Engineer: What is the target?

Analyst: A GST C-terminal domain-containing protein from an unclassified Novosphingobium. The site is a largely helical surface mixing hydrophobic and charged side chains.

Engineer: The target sequence is MLDHDGTIITHTTVINEYLEDAFPDAQPADAPLRPRDPVGAARMRYWNKFIDEHVMNYVSMHGWHRMVGVIARNIESGDFEKLLETIPLPDQRKKWATARSGFSEADLVNATAKIEYALDKIEKQLGETKWLAGGTYTLADINFYAHCGAMVERMFPEMEVAKRAPRLCEWRDRVAARPAVAEALKSEDRTAPGLRVWSGEVR

The starting minibinder, 76 residues long, is FFKYALEYLKKVEADSDIDKDEVQQLLDSLAAVGYDIDAEFFGEVDRQIRRAERENDAEEALRKIIRYLERIVEEQ

The predicted pose of the binder on its target:
């Protein structure tokens, strides 16, 4: 049985902590990715939780609707029932069935609104601080960049993210321009601190 | 999920008329679903999407993700 609500969040956090432990020399000693002070650490953890629970859940619903819906409708009804019987987790079975029948317009409109709200909240924060959790680059910036980089802008062109959230776009460019991040993007087939965190990759 | 995703992506790869932007949006949807299912899968798909954006080559990202899925399905 898979309990992914707590586990998935923990896995992302565990991967981020592993990368900090594995590559300590890649980080400035006076600007650690995990703030040493309790308030700074709490800010970082707030944004990690916000991204994992409130942004990606709604982006994921659209992914299920758009992609899995097509797959599920192309499976014959008898074969689809057999597929559902092979899926052990009830919430996964329900997502497959909902994707096949179609997510309701009300649910999709609400998911879009939640994503828009998240963009506005992040934009407001970046008007007050250079990085998501404050004045220094933290694991929160890495986590958000890895999950929500250009994906939201490409999936939702109607939101006009460049106009709606210009500071978010500037922030995205700042993250990409960091030396360790830029090197990781060039060396896509190599393990690098930024690349592992961004992809959630553990080989 | 992985078996059916693999079959679907192979059909997309074989479709010579599909444009680059449609491939990119499909891969974004795949990553969004993967986030809900499997962190390692999400991470690999996201990594290939970022490389494709940098190199403007969504078709190569699609091919690499297909190879990755083939390994996953084979191991099952």

Analyst: All structures and binding effects here are computed estimates that experiments would have to confirm.

Engineer: The starting design is our first incumbent. Is the variant with L30->W and R50->Y predicted to bind worse?

Analyst: Yes, far worse. Binder L30, in helix 2, touches target M67, while R50, in helix 3, hydrogen-bonds to target Y145 and A146. The variant has no reliable placement. Aromatic bulk may be responsible, but the mutations can't be separated.

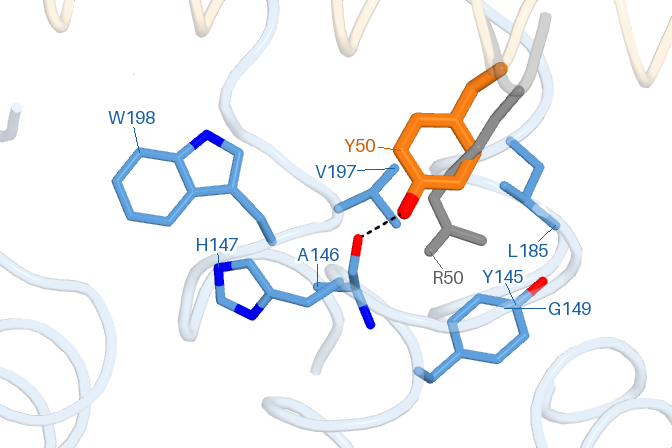
R50->Y near target Y145, A146 and L185, with the old side chain gray, the new one orange and target residues blue. The close-ups each come from a single predicted structure, whose polar contacts are dashed; the description keeps to bonds found in a majority of the models.

Engineer: Do V33->S and R50->F do anything to predicted binding?

Analyst: Yes, they weaken it. Binder V33, in helix 2, nestles against target G63, W64 and V68, a nonpolar patch that probably suits serine poorly. Phenylalanine can't supply arginine's hydrogen bonds. With the binder's placement uncertain, either could be the cause.

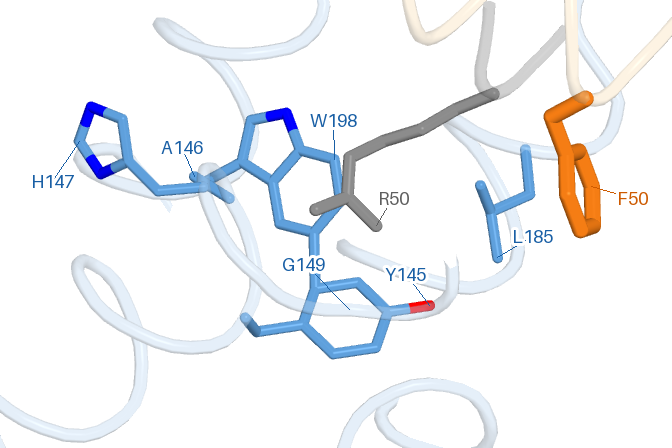
R50->F near target Y145, A146 and L185.

Engineer: Is complex formation favoured or disfavoured by Y35->Q?

Analyst: Disfavoured, the model predicts. Binder Y35, in helix 2, hydrogen-bonds to target D52 and rests against M56 and H147. Glutamine yields no dependable arrangement, which suggests that polarity can't replace the ring's reach and surface.

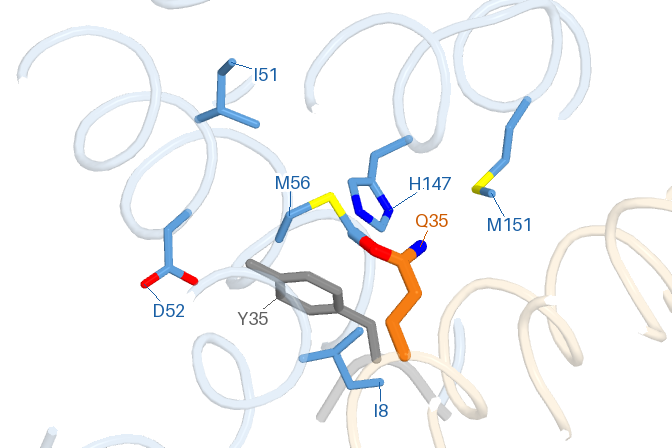
Y35->Q near target D52, M56 and H147.

Engineer: What is the predicted binding consequence of Y35->N with D46->Y?

Analyst: Decline. Asparagine is shorter still, and binder D46, in helix 3, only grazes target A146 and W198 beforehand. The new contacts are unresolved. Losing Y35 could suffice, so tyrosine at 46 can't be judged.

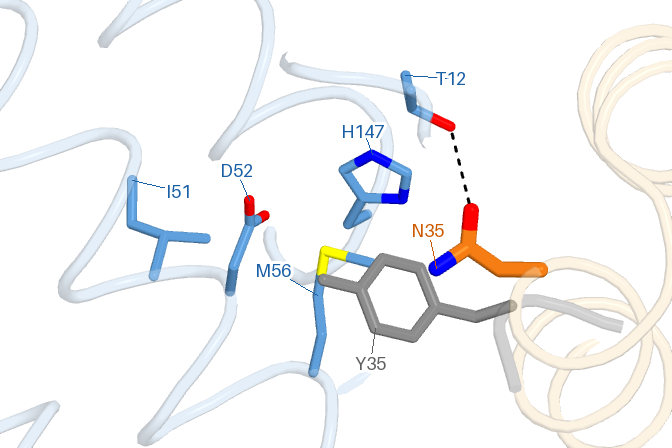
Y35->N near target D52, M56 and H147.

Engineer: How does Y35->Q with E53->Y compare with the incumbent?

Analyst: It is predicted to bind more weakly, again without a trustworthy placement. Binder E53, in helix 3, gives up a salt bridge to target R154, but Y35->Q already hurts alone, so that bridge's value is unclear.

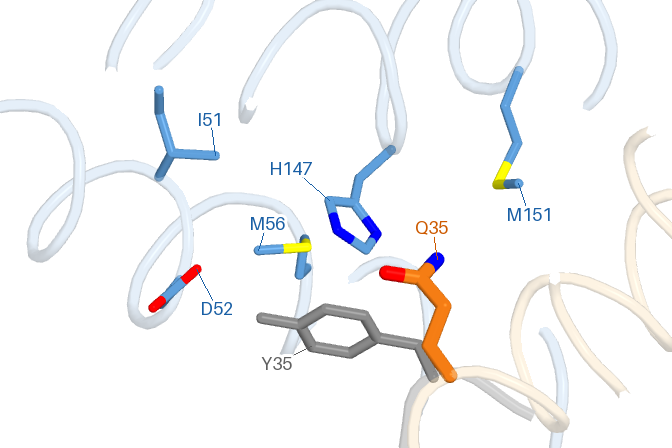
Y35->Q, from the double mutant, near target D52, M56 and H147.

Engineer: Is the L30->V variant expected to bind worse?

Analyst: No, about equally. Valine keeps leucine's contact with target M67, so a smaller hydrophobic side chain seems enough. Binder R50 loses a hydrogen bond to target Y145 at no evident cost. The incumbent stays.

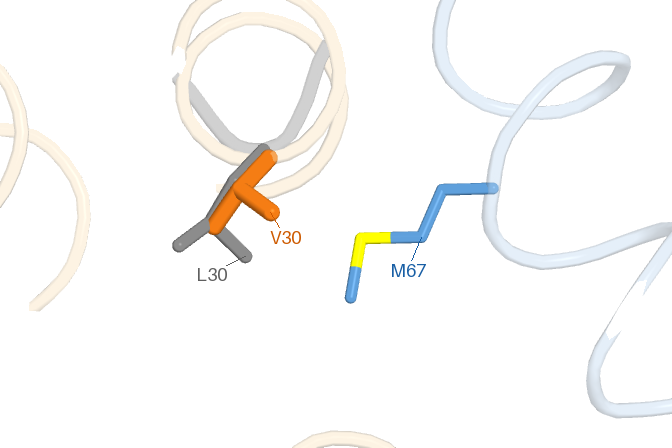
L30->V beside target M67.

Engineer: Does F1->M do anything to binding?

Analyst: Yes, it is predicted to strengthen it, and this variant becomes the incumbent. In the binder's N-terminal loop, both residues lie against target W96, though flexible methionine may fit better. Binder R47 gains contact with target R190, while Y4 loses target I71 and Y8 loses M67, so the contacts don't clearly explain the gain.

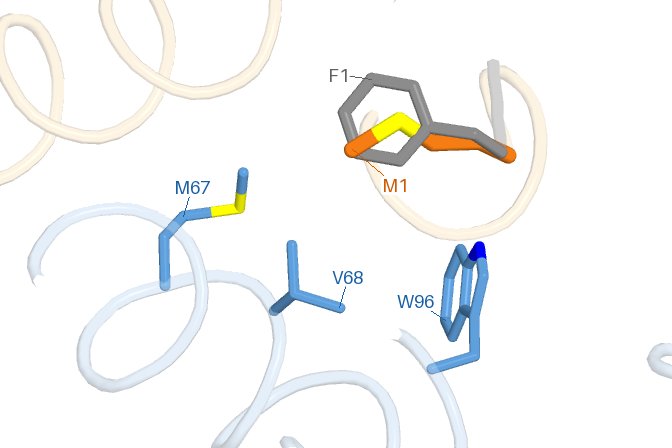
F1->M near target W96, M67 and V68.

Engineer: Is complex formation favoured or disfavoured by Q25->W?

Analyst: Disfavoured, by prediction. Binder Q25, in helix 2, hydrogen-bonds to the backbone of target R154, whereas tryptophan leans on target R66. Binder Y8, L9 and S29 gain contacts, but R51, E53 and R54 lose some. The lost hydrogen bond and loosened helix 3 may outweigh the new packing.

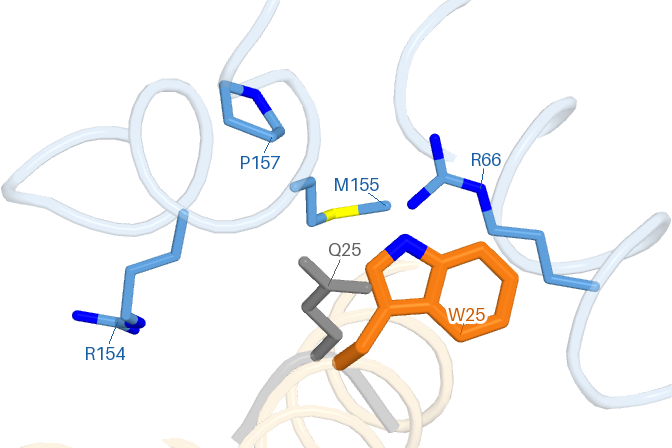
Q25->W near target R66 and R154.

Engineer: What do R50->S and R51->A do to predicted binding?

Analyst: Nothing. Binder R50 hydrogen-bonds to the backbone of target Y145 and A146, and neighbouring R51 to that of E188. Neither replacement holds a lasting contact, though binder F42 gains target M151. These arginines look dispensable, so the earlier aromatic variants probably suffer from added bulk or their partner mutations. The incumbent is unchanged.

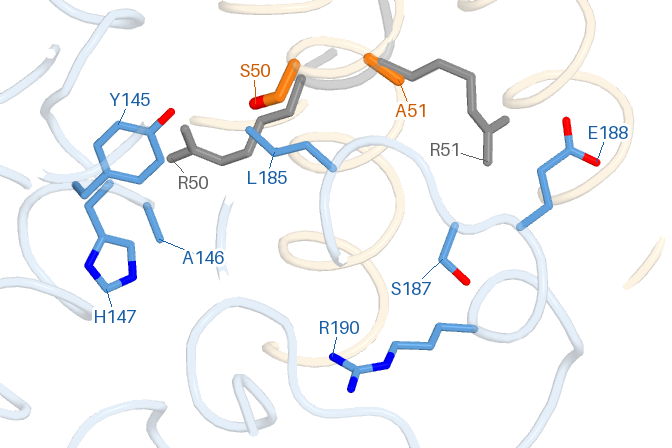
R50->S and R51->A near target Y145, A146 and E188.

Engineer: How does R54->W compare with the incumbent?

Analyst: It is predicted to bind about as well, and isn't kept. Binder R54, in helix 3, touches target L185 and K186 and hydrogen-bonds to the L185 backbone. Tryptophan lies against A182 and K186, apparently an even trade.

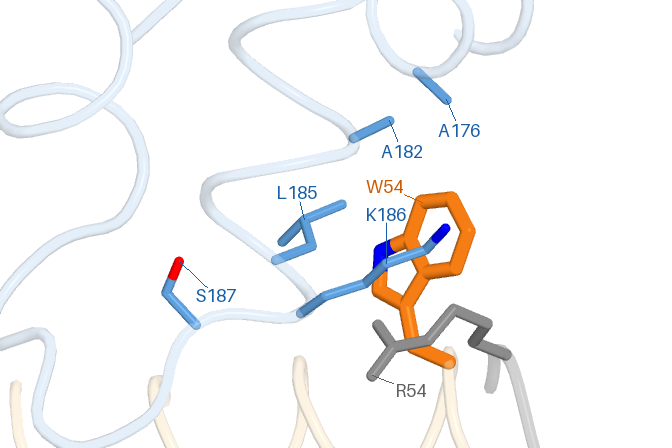
R54->W near target A182, L185 and K186.

Engineer: Is the L30->F variant predicted to bind worse?

Analyst: Yes, worse. Phenylalanine still meets target M67, but binder Q25 loses its hydrogen bond to target R154, and binder R47 and R54 shed contacts. Since valine is tolerated, the ring probably crowds this spot.

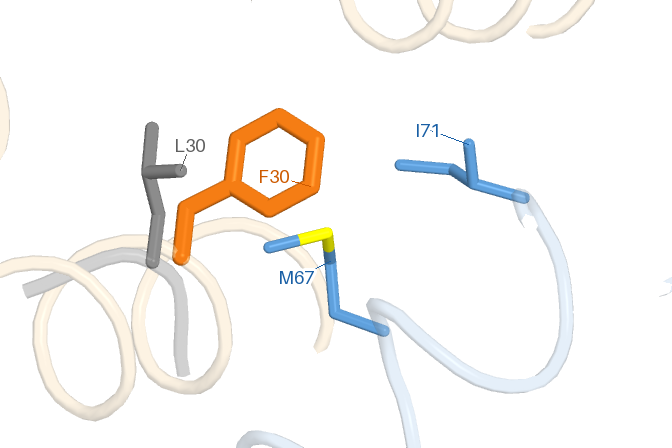
L30->F beside target M67 and I71.

Engineer: Does L26->A do anything to binding?

Analyst: Not really, it's predicted to be neutral, so the incumbent stands. Binder L26, in helix 2, touches target M67, and alanine makes no persistent contact. Binder M1 picks up target W64 and V68, and Y4 regains I71, perhaps compensating.

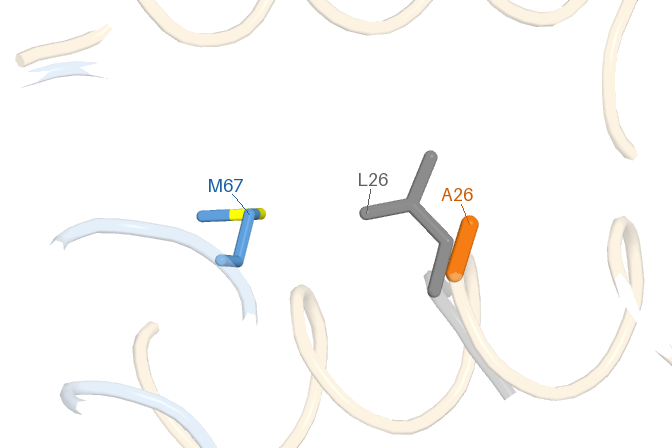
L26->A beside target M67.

Engineer: Is complex formation favoured or disfavoured by A32->I with E53->V?

Analyst: Disfavoured in the model. Binder A32, in helix 2, sits against target V59 with a backbone hydrogen bond to S60. Isoleucine spreads onto M56, G63 and M151, but that bond disappears, as does the one from binder Y35 to target D52. Valine at 53 also forfeits the salt bridge to target R154. Crowding, the lost charge or both could be responsible.

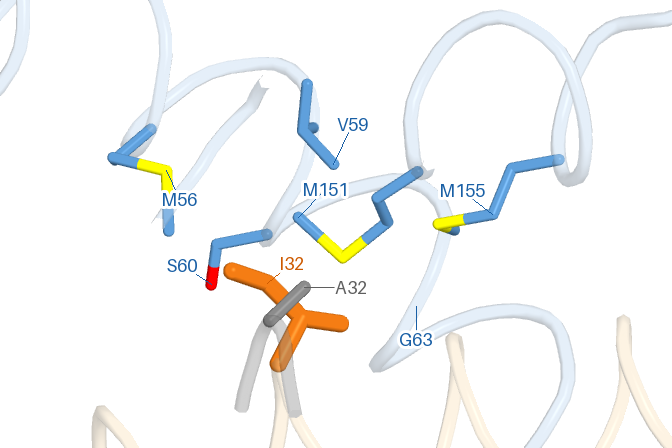
A32->I near target M56, V59, S60 and M151.

Engineer: What is the predicted binding consequence of S29->I?

Analyst: Improvement. Binder S29, in helix 2, only brushes target G63, R66, M67 and M155. Isoleucine settles against them all, and binder Y8 regains M67. It plausibly fills an underused, mostly nonpolar space. This variant becomes the incumbent.

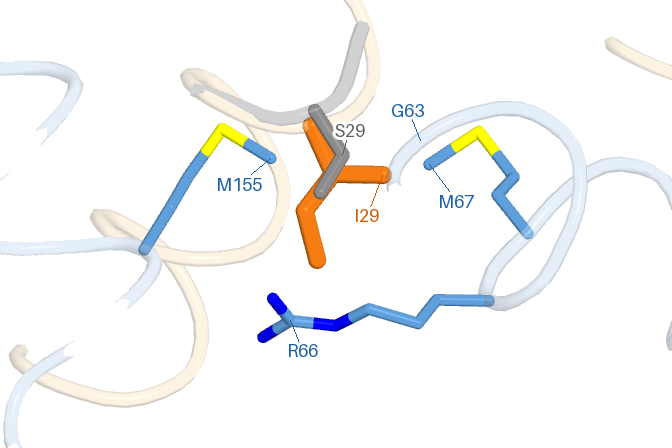
S29->I among target G63, R66, M67 and M155.

Engineer: How does L30->V with D46->S compare with the incumbent?

Analyst: It is predicted to bind more tightly, and both mutations are kept. Valine still touches target M67, while serine skims A146, as aspartate does, and also H147. The binder shifts: its V33 gains target M67, D36 gains K95 and F42 gains M56, while L26 leaves M67 and D36 loses its hydrogen bond to W64. L30->V is neutral alone, but in a design lacking M1 and I29, so neither mutation can take sole credit.

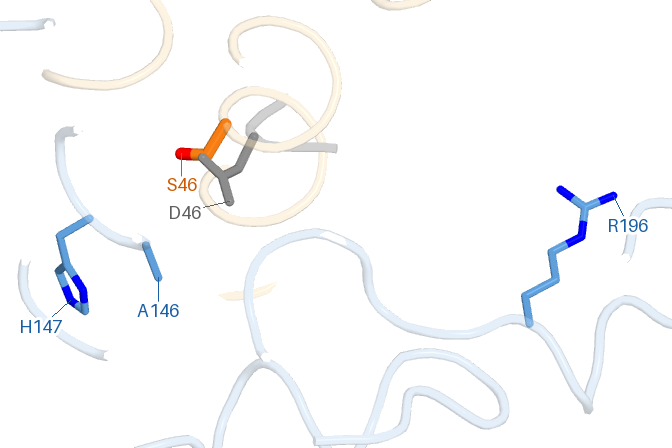
D46->S near target A146 and H147.

Engineer: Which design is best overall?

Analyst: That variant, carrying F1->M, S29->I, L30->V and D46->S. It is predicted to bind far better than the start, with a confidently modelled interface.

Its sequence is MFKYALEYLKKVEADSDIDKDEVQQLLDIVAAVGYDIDAEFFGEVSRQIRRAERENDAEEALRKIIRYLERIVEEQ

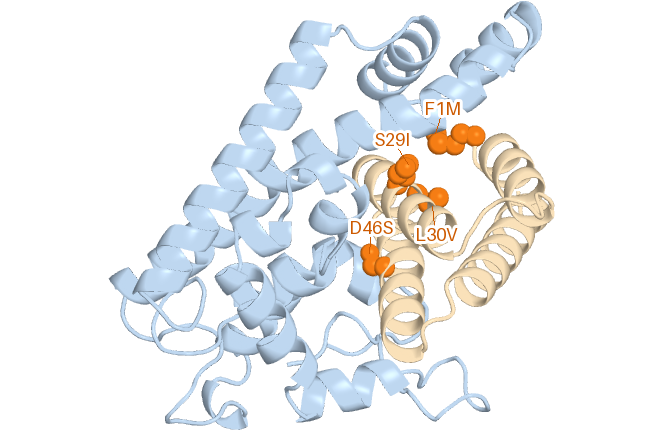
The final complex, target pale blue and binder pale orange, with side chains that differ from the start as orange spheres.

Engineer: What does this target want from a binder?

Analyst: The predictions favour a helix 2 that presents medium-sized aliphatic side chains around target G63, W64 and M67: isoleucine at 29, valine or leucine at 30, and valine at 33. They favour methionine at binder position 1 against target W96, tyrosine at 35 reaching target D52, and glutamine at 25 bonding to the target R154 backbone.

The final model also has binder Y4 and Y8 covering target I71, and salt bridges from binder D28 and E53 to target R154 and from binder D36 to target K95, though none is tested alone. Binder positions 26, 50, 51 and 54 tolerate the neutral replacements described. The predictions argue against aromatic rings at 25 or 30 and against swapping Y35 for an amide. Aromatics at 50, serine at 33 and isoleucine at 32 are also suspect, but appear only in paired mutations.